Student: The target is bis(5'-nucleosyl)-tetraphosphatase [asymmetrical], from Archaea.

Target sequence: MLFALRERPSTFASSRHDHQGDRAGRRMETSCGVVLVNCGTVLLLQYPQGHWDLPKGHVEDSDADHMATVRRELHEETGIVDLKFVGGFAYRTSYSYHHKGKRRDKEVHWYLGETDEITVQLSKEHRGYLWLPWDQALEFVTHDETRGVLHAALGAAPHLA

Starting binder: MEEFKELETDKYKAKYKRLKKGKNVADIISKDGTKQIKAAFKDGSEKKTKKELKKILKKLEKQ

Modelled complex:
């Protein structure tokens, strides 16, 4: 897979002018998400449109940091509070989309965590969930971007598979 | 009297049941015994749950 051609890897994010060129409007939405693991399985959620993806949600001004965003969103979406982050893993994805005729830019900061809590209490927005082995999660997710996140997390912590 | 239902494909067996408040849970086990998947759905009709579970099983079968 030539993922580097599909979307620029975040490896070039440290330009001194990365965000200052976007002075006209705030179209950048920042979310945080998590690859959440239990006993070799990964949590996927079914979103209202029917696609399968990782838990994630928008950063809010009251969040102390991105880890706090992940904890808050995971709790809101699933009821899970038992989250132990795996240090050393952070991954960024970004893309543009159109909403009501306007272009929007979005980035997601992804983290990796473990839990002993497999009971999920879905929010109103989600249709279902799966805990499934990593190899199957890689094939099951709808979007290539999410598959890239899972690949990166597996490469960083293969012992969790 | 049992709410327990079963589905089976070439590679997988699934058992599912309805919980209170319209939640449906399923355990899916590969026939070779190497994989276990846990699933749940909020839509409570048995027909719709079976349809969704069949979609999942079909996708898993192709892997």
């Amino acid at each position: 897979m030539l993922f580097a051609l599909r979307e620029r890897p975040s490896t070039f994010a440290s330009s001194r002018h990365d965000h200052q060129g976007d002075r006209a409007g705030r179209r950048m939405e920042t979310s945080c998400g998590v690859v959440l693991v239990n006993c070799g399985t990964v949590l996927l959620l079914q979103y209202p449109q029917g696609h399968w993806d990782l838990p994630k949600g928008h950063v809010e001004d009251s969040d102390a940091d991105h880890m706090a965003t992940v904890r808050r969103e995971l709790h809101e979406e699933t009821g899970i509070v038992d989250l132990k982050f795996v240090g050393g893993f952070a991954y960024r994805t970004s893309y543009s989309y159109h909403h009501k005729g306007k272009r929007r830019d979005k980035e997601v900061h992804w983290y990796l965590g473990e839990t002993d809590e497999i009971t999920v209490q879905l929010s109103k927005e989600h249709r279902g969930y799966l805990w499934l082995p990593w190899d199957q999660a890689l094939e099951f997710v709808t979007h290539d971007e999410t598959r890239g996140v899972l690949h990166a997390a597996l490469g960083a912590a293969p012992h969790l598979a | 009297m049992e709410e327990f239902k079963e589905l089976e494909t070439d590679k997988y067996k699934a058992k599912y049941k309805r919980l209170k408040k319209g939640k449906n849970v399923a355990d899916i086990i590969s026939k070779d015994g190497t994989k276990q998947i846990k699933a749940a759905f909020k839509d409570g009709s048995e027909k719709k749950t079976k349809k969704e579970l069949k979609k999942i099983l079909k996708k898993l079968e192709k892997q």

Tutor: Every structure and every verdict on binding here is a computed prediction, not a measurement.

Student: The binder's Lys38 rests against target Ile118 and Trp131, sharing a backbone hydrogen bond with the latter. What does Lys38Pro do?

Tutor: It underperforms in silico. Pro38 keeps both interactions with Trp131 but loses Ile118, while binder Glu52 gains a hydrogen bond to target Gln46. Proline lacks a backbone NH and probably suits this strand poorly.

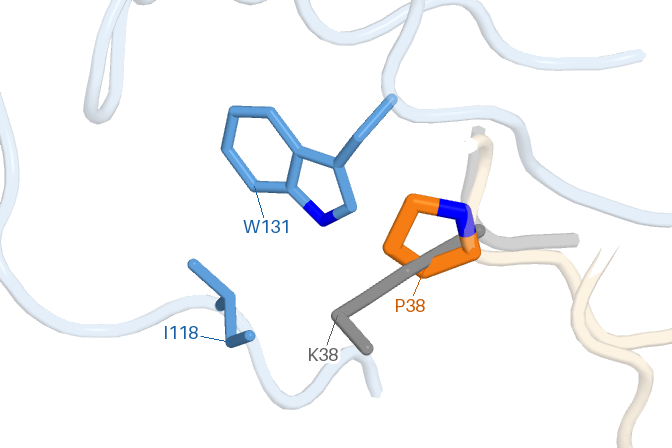
Lys38Pro beside target Ile118 and Trp131, with the old side chain gray, the new one orange and target residues blue. In every panel, a dashed line is a polar contact in that particular model; the text counts only contacts that most of the models share.

Student: In the binder's helix, Ile56 sits against target Leu130 and Phe140. How about Ile56Met?

Tutor: The modelled interaction gets much weaker, and no reliable pose emerges. Perhaps this hydrophobic patch needs a compact, branched side chain more than a long, flexible one.

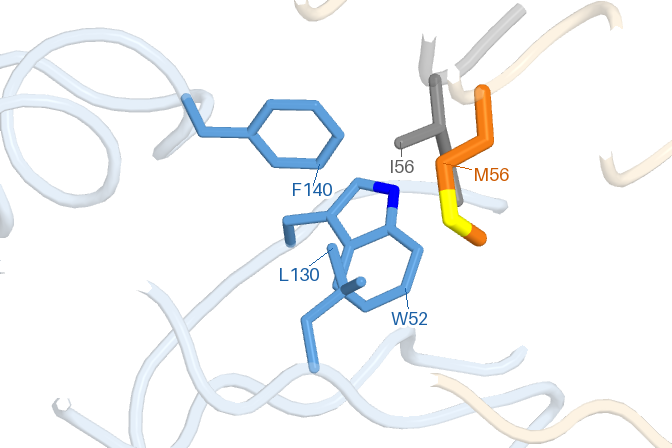
Ile56Met with target Trp52, Leu130 and Phe140.

Student: Next is Lys42Asp/Glu52Phe. Lys42 touches target Leu122 and hydrogen-bonds to the backbones of Ser123 and Arg127; Glu52 forms a salt bridge with that arginine.

Tutor: This mutant underperforms badly in silico, with no trustworthy placement. Phenylalanine cannot form the salt bridge, and aspartate has little of lysine's reach, so either change could be responsible.

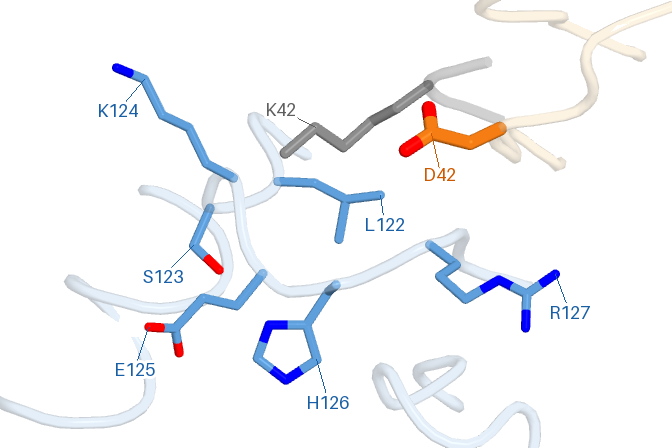
Lys42Asp with the target stretch from Leu122 to Arg127.

Student: And Lys38Arg/Ala39Met? Lys38 lies against target Ile118 and Trp131, while Ala39 only grazes Tyr129 and Leu130.

Tutor: The modelled interaction is far weaker, and the pose too uncertain to read. Arginine preserves the charge, so added bulk is a plausible cause, though at which position is unclear.

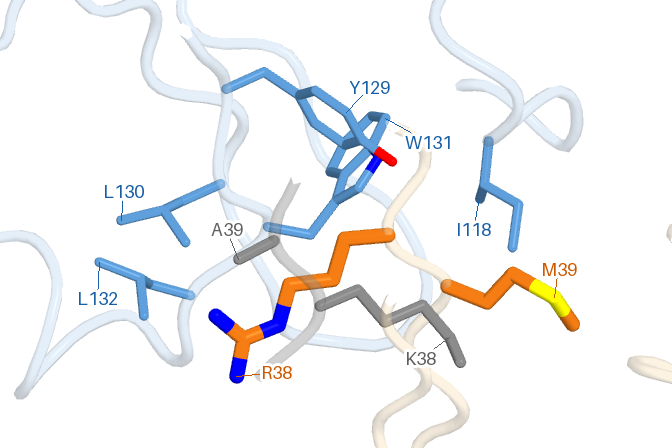
Lys38Arg/Ala39Met with target Ile118 and Tyr129 through Leu132.

Student: The binder's last residue, Gln63, leans on target Gln136 and Glu139. What happens with Gln63Ile?

Tutor: It outperforms the starting design in silico and becomes the reference. Ile63 touches the same residues, while binder Ile37 loses target Pro133 and binder Leu60 loses Gln136. The contacts don't explain the gain, though a nonpolar side chain may settle better against the target's helix.

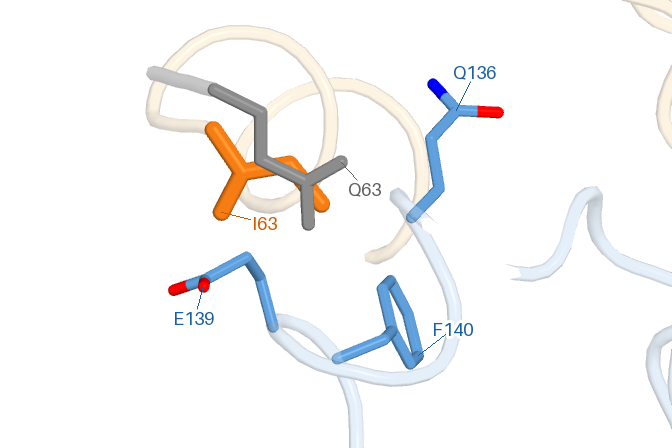
Gln63Ile with target Gln136, Glu139 and Phe140.

Student: What about Lys38Pro on this new reference, where the lysine still meets target Ile118 and Trp131?

Tutor: Again the modelled interaction gets weaker. The Trp131 contacts survive and Ile118 is lost, just as before, which supports the idea that proline is a poor fit here.

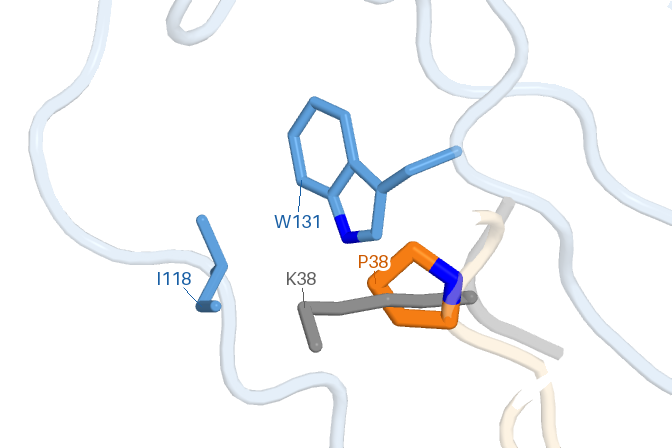
Lys38Pro with target Ile118 and Trp131.

Student: Binder Lys35 forms a salt bridge with target Asp135 and lies along Pro133 and Gln136. How does Lys35Ala fare?

Tutor: It underperforms in silico. Ala35 barely reaches Pro133 and Gln136, and the salt bridge is gone. Binder Ile63 picks up target Phe140, but that apparently cannot make up for losing a long, positive side chain.

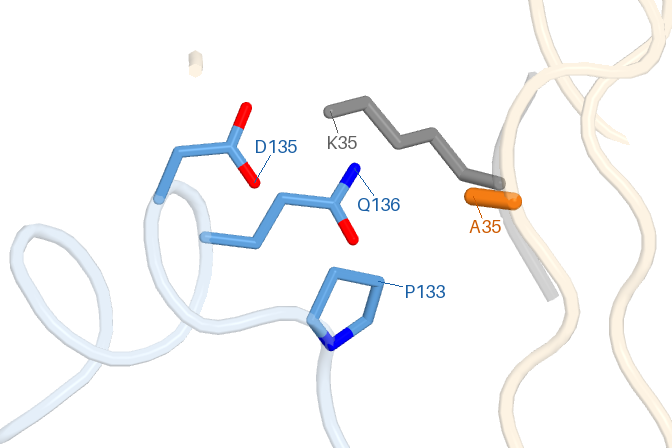
Lys35Ala with target Pro133, Asp135 and Gln136.

Student: Asp43, in a binder loop, has no lasting contact with the target. Does Asp43Met matter?

Tutor: The modelled interaction gets stronger, so this is the new reference. Met43 brushes target Arg127, and binder Lys42 gains a hydrogen bond to the backbone of target His126, although Ile56 loses contact with target Trp52. The benefit may be indirect, through how the loop sits.

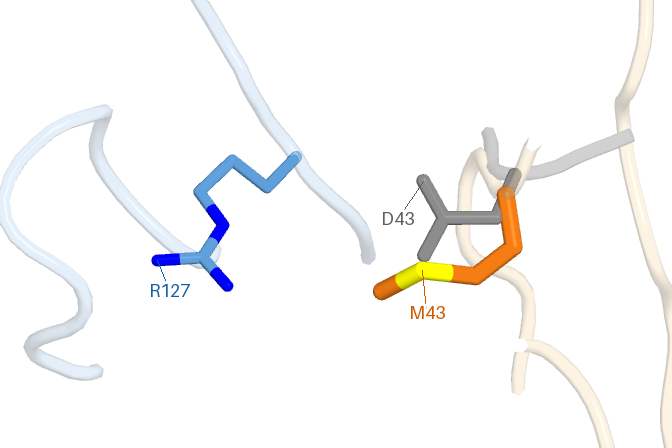
Asp43Met with target Arg127.

Student: Now Ala40Leu/Glu52Arg. Ala40 pairs backbones with target Tyr129 and rests against it; in this reference, Glu52 lightly touches target Gln46.

Tutor: In silico, the mutant underperforms by a wide margin. Leu40 keeps the Tyr129 contacts, and Arg52 hydrogen-bonds to Gln46 and the backbone of target Arg127, but binder Lys23 loses its bond to target Val120. Leucine may crowd the paired strands, or the two arginines, now touching, may repel.

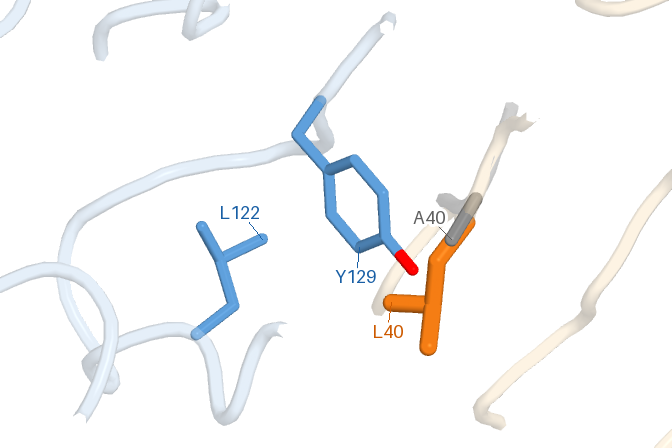
Ala40Leu with target Leu122 and Tyr129.

Student: What about Lys23His/Ala40Leu? Lys23 hydrogen-bonds to the backbone of target Val120, and Ala40 sits against Tyr129.

Tutor: The modelled interaction weakens sharply, leaving no dependable pose. Histidine may be too short to reach Val120. Leu40 is common to this mutant and the previous one, which makes it suspect, but it is never tested alone.

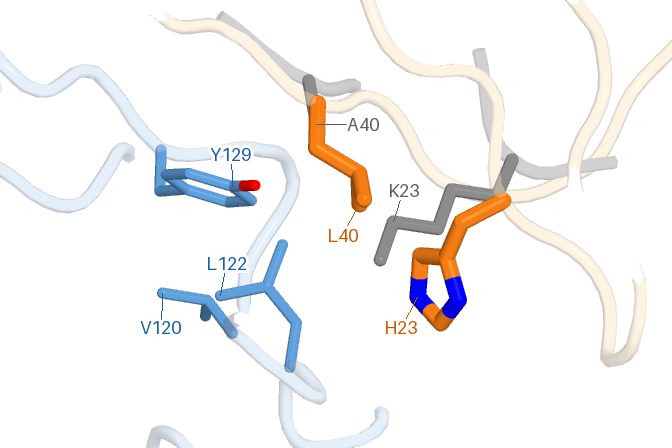
Lys23His/Ala40Leu with target Val120, Leu122 and Tyr129.

Student: Lys35Gly/Ile37Val shortens two side chains. Lys35 touches target Pro133, Asp135 and Gln136, and Ile37 touches Leu132.

Tutor: It underperforms heavily in silico. Val37 still reaches Leu132, but Gly35 holds no steady contact. Binder Ile56 regains target Trp52, while Lys23 lets go of target Val120. The missing salt bridge probably contributes, as with alanine, and glycine may also loosen the strand.

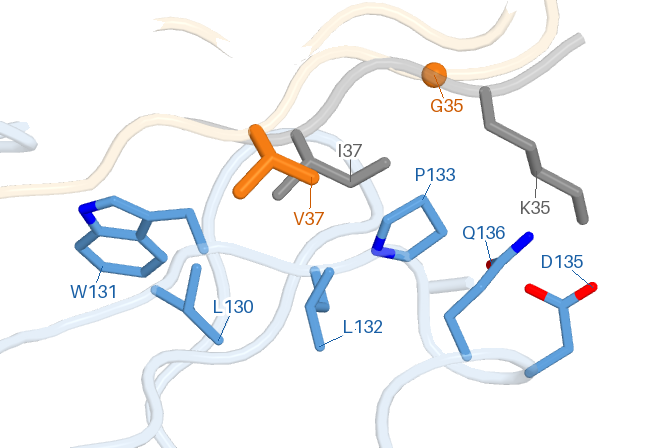
Lys35Gly/Ile37Val with target Leu130 through Pro133, Asp135 and Gln136.

Student: And Lys35Arg/Phe41Leu? Lys35 has its salt bridge to target Asp135, while Phe41 just skims Arg127 and Gly128.

Tutor: This pair outperforms the reference in silico and replaces it. Arg35 keeps the salt bridge and the contact with target Gln136; Leu41 remains marginal. Binder Glu52 now hydrogen-bonds to target Gln46 and Ile56 meets target Trp52, though Lys42 loses target His126. Arginine's guanidinium group suits a carboxylate, but the smaller residue at 41 could equally let the binder's helix settle.

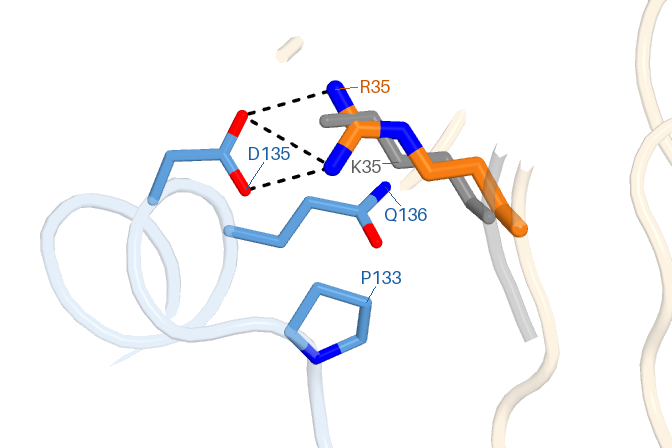
Lys35Arg with target Pro133, Asp135 and Gln136.

Student: With Arg35 now engaging target Asp135 and Gln136, what does Arg35Leu do?

Tutor: The modelled interaction becomes far weaker. Leu35 rests on target Pro133 instead, binder Tyr12 loses its hydrogen bond to Gln136, and Lys38 loses target Ile118. Every uncharged replacement at 35 has fared poorly, suggesting that pairing with Asp135 matters.

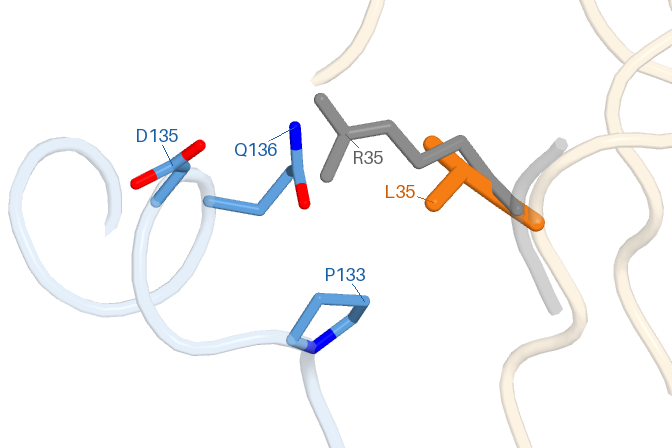
Arg35Leu with target Pro133, Asp135 and Gln136.

Student: Next comes Ala39Leu/Leu41Trp. Ala39 grazes target Tyr129 and Leu130, and Leu41 grazes Gln46, Arg127 and Gly128.

Tutor: It underperforms markedly in silico. Leu39 presses on Leu130, while Trp41 still hardly touches the target. Binder Ile56 loses target Trp52 and Leu130, and Glu52 loses its bond to Gln46. The extra bulk may wedge the binder's helix away.

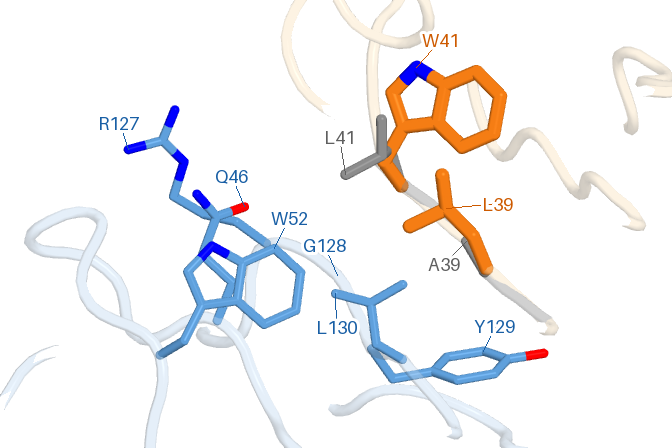
Ala39Leu/Leu41Trp with target Gln46, Trp52 and Arg127 through Leu130.

Student: How about Gln36Met/Lys38Tyr? Gln36 brushes target Thr41, Trp131 and Pro133, and Lys38 lies against Ile118 and Trp131.

Tutor: Here the modelled interaction gets much weaker. Met36 has no stable contact, yet Tyr38 retains lysine's partners, and binder Met43 settles onto target Arg127. These contacts leave the size of the drop unexplained.

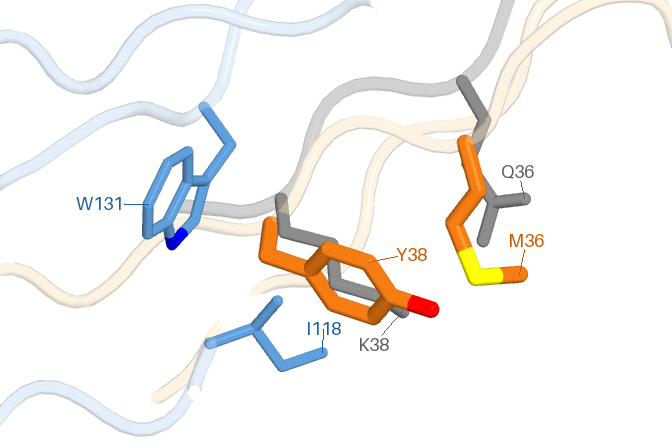
Gln36Met/Lys38Tyr with target Ile118 and Trp131.

Student: And Ala26Leu/Ala39Gly? Ala26, on the neighbouring binder strand, makes no steady target contact, while Ala39 skims target Tyr129 and Leu130.

Tutor: This mutant outperforms the reference in silico and is kept. Leu26 just reaches Leu130, and Gly39 keeps alanine's light contacts. Binder Ile37 gains Leu130 and Met43 packs against target Arg127, although Lys38 no longer packs on target Ile118 or Trp131, nor Lys42 on Leu122. Glycine may free room that leucine helps fill, but their effects cannot be separated.

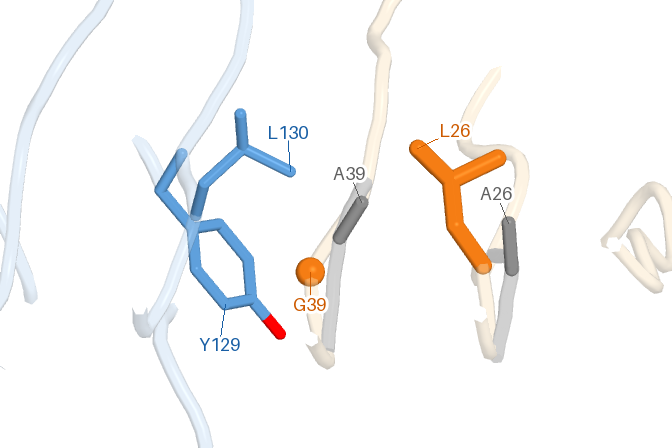
Ala26Leu/Ala39Gly with target Tyr129 and Leu130.

Student: Which design is best overall?

Tutor: That last one, carrying Ala26Leu/Lys35Arg/Ala39Gly/Phe41Leu/Asp43Met/Gln63Ile. It far outperforms the starting design in silico, with a confidently predicted interface.

Final binder: MEEFKELETDKYKAKYKRLKKGKNVLDIISKDGTRQIKGALKMGSEKKTKKELKKILKKLEKI

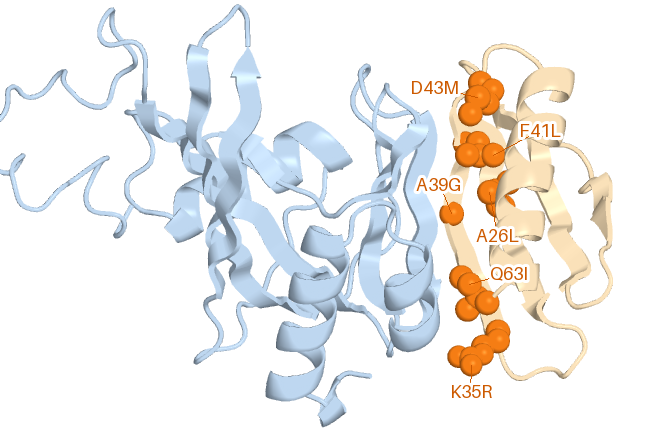
The final complex, with the target pale blue, the binder pale orange and side chains that differ from the start as orange spheres.

Student: So what does this target want from a binder?

Tutor: The predictions favor a strand whose backbone, at binder positions 38, 40 and 42, pairs with target Trp131, Tyr129 and Arg127. Beside it, binder Ile37, Ile56 and Leu60 cover the hydrophobic patch of target Trp52, Leu130, Leu132 and Phe140. Nonpolar residues are also favored at 43 and 63.

Around that core, they favor a long, positive side chain at 35 for target Asp135. The best design also keeps Glu52 for target Arg127 and Gln46, Tyr12 for Gln136, and Lys23 and Lys59 for the backbones of Val120 and Phe140.

They argue against proline at 38, methionine at 56 and uncharged residues at 35. Enlarging positions 39 to 41 also looks unfavorable, though that evidence comes only from paired changes.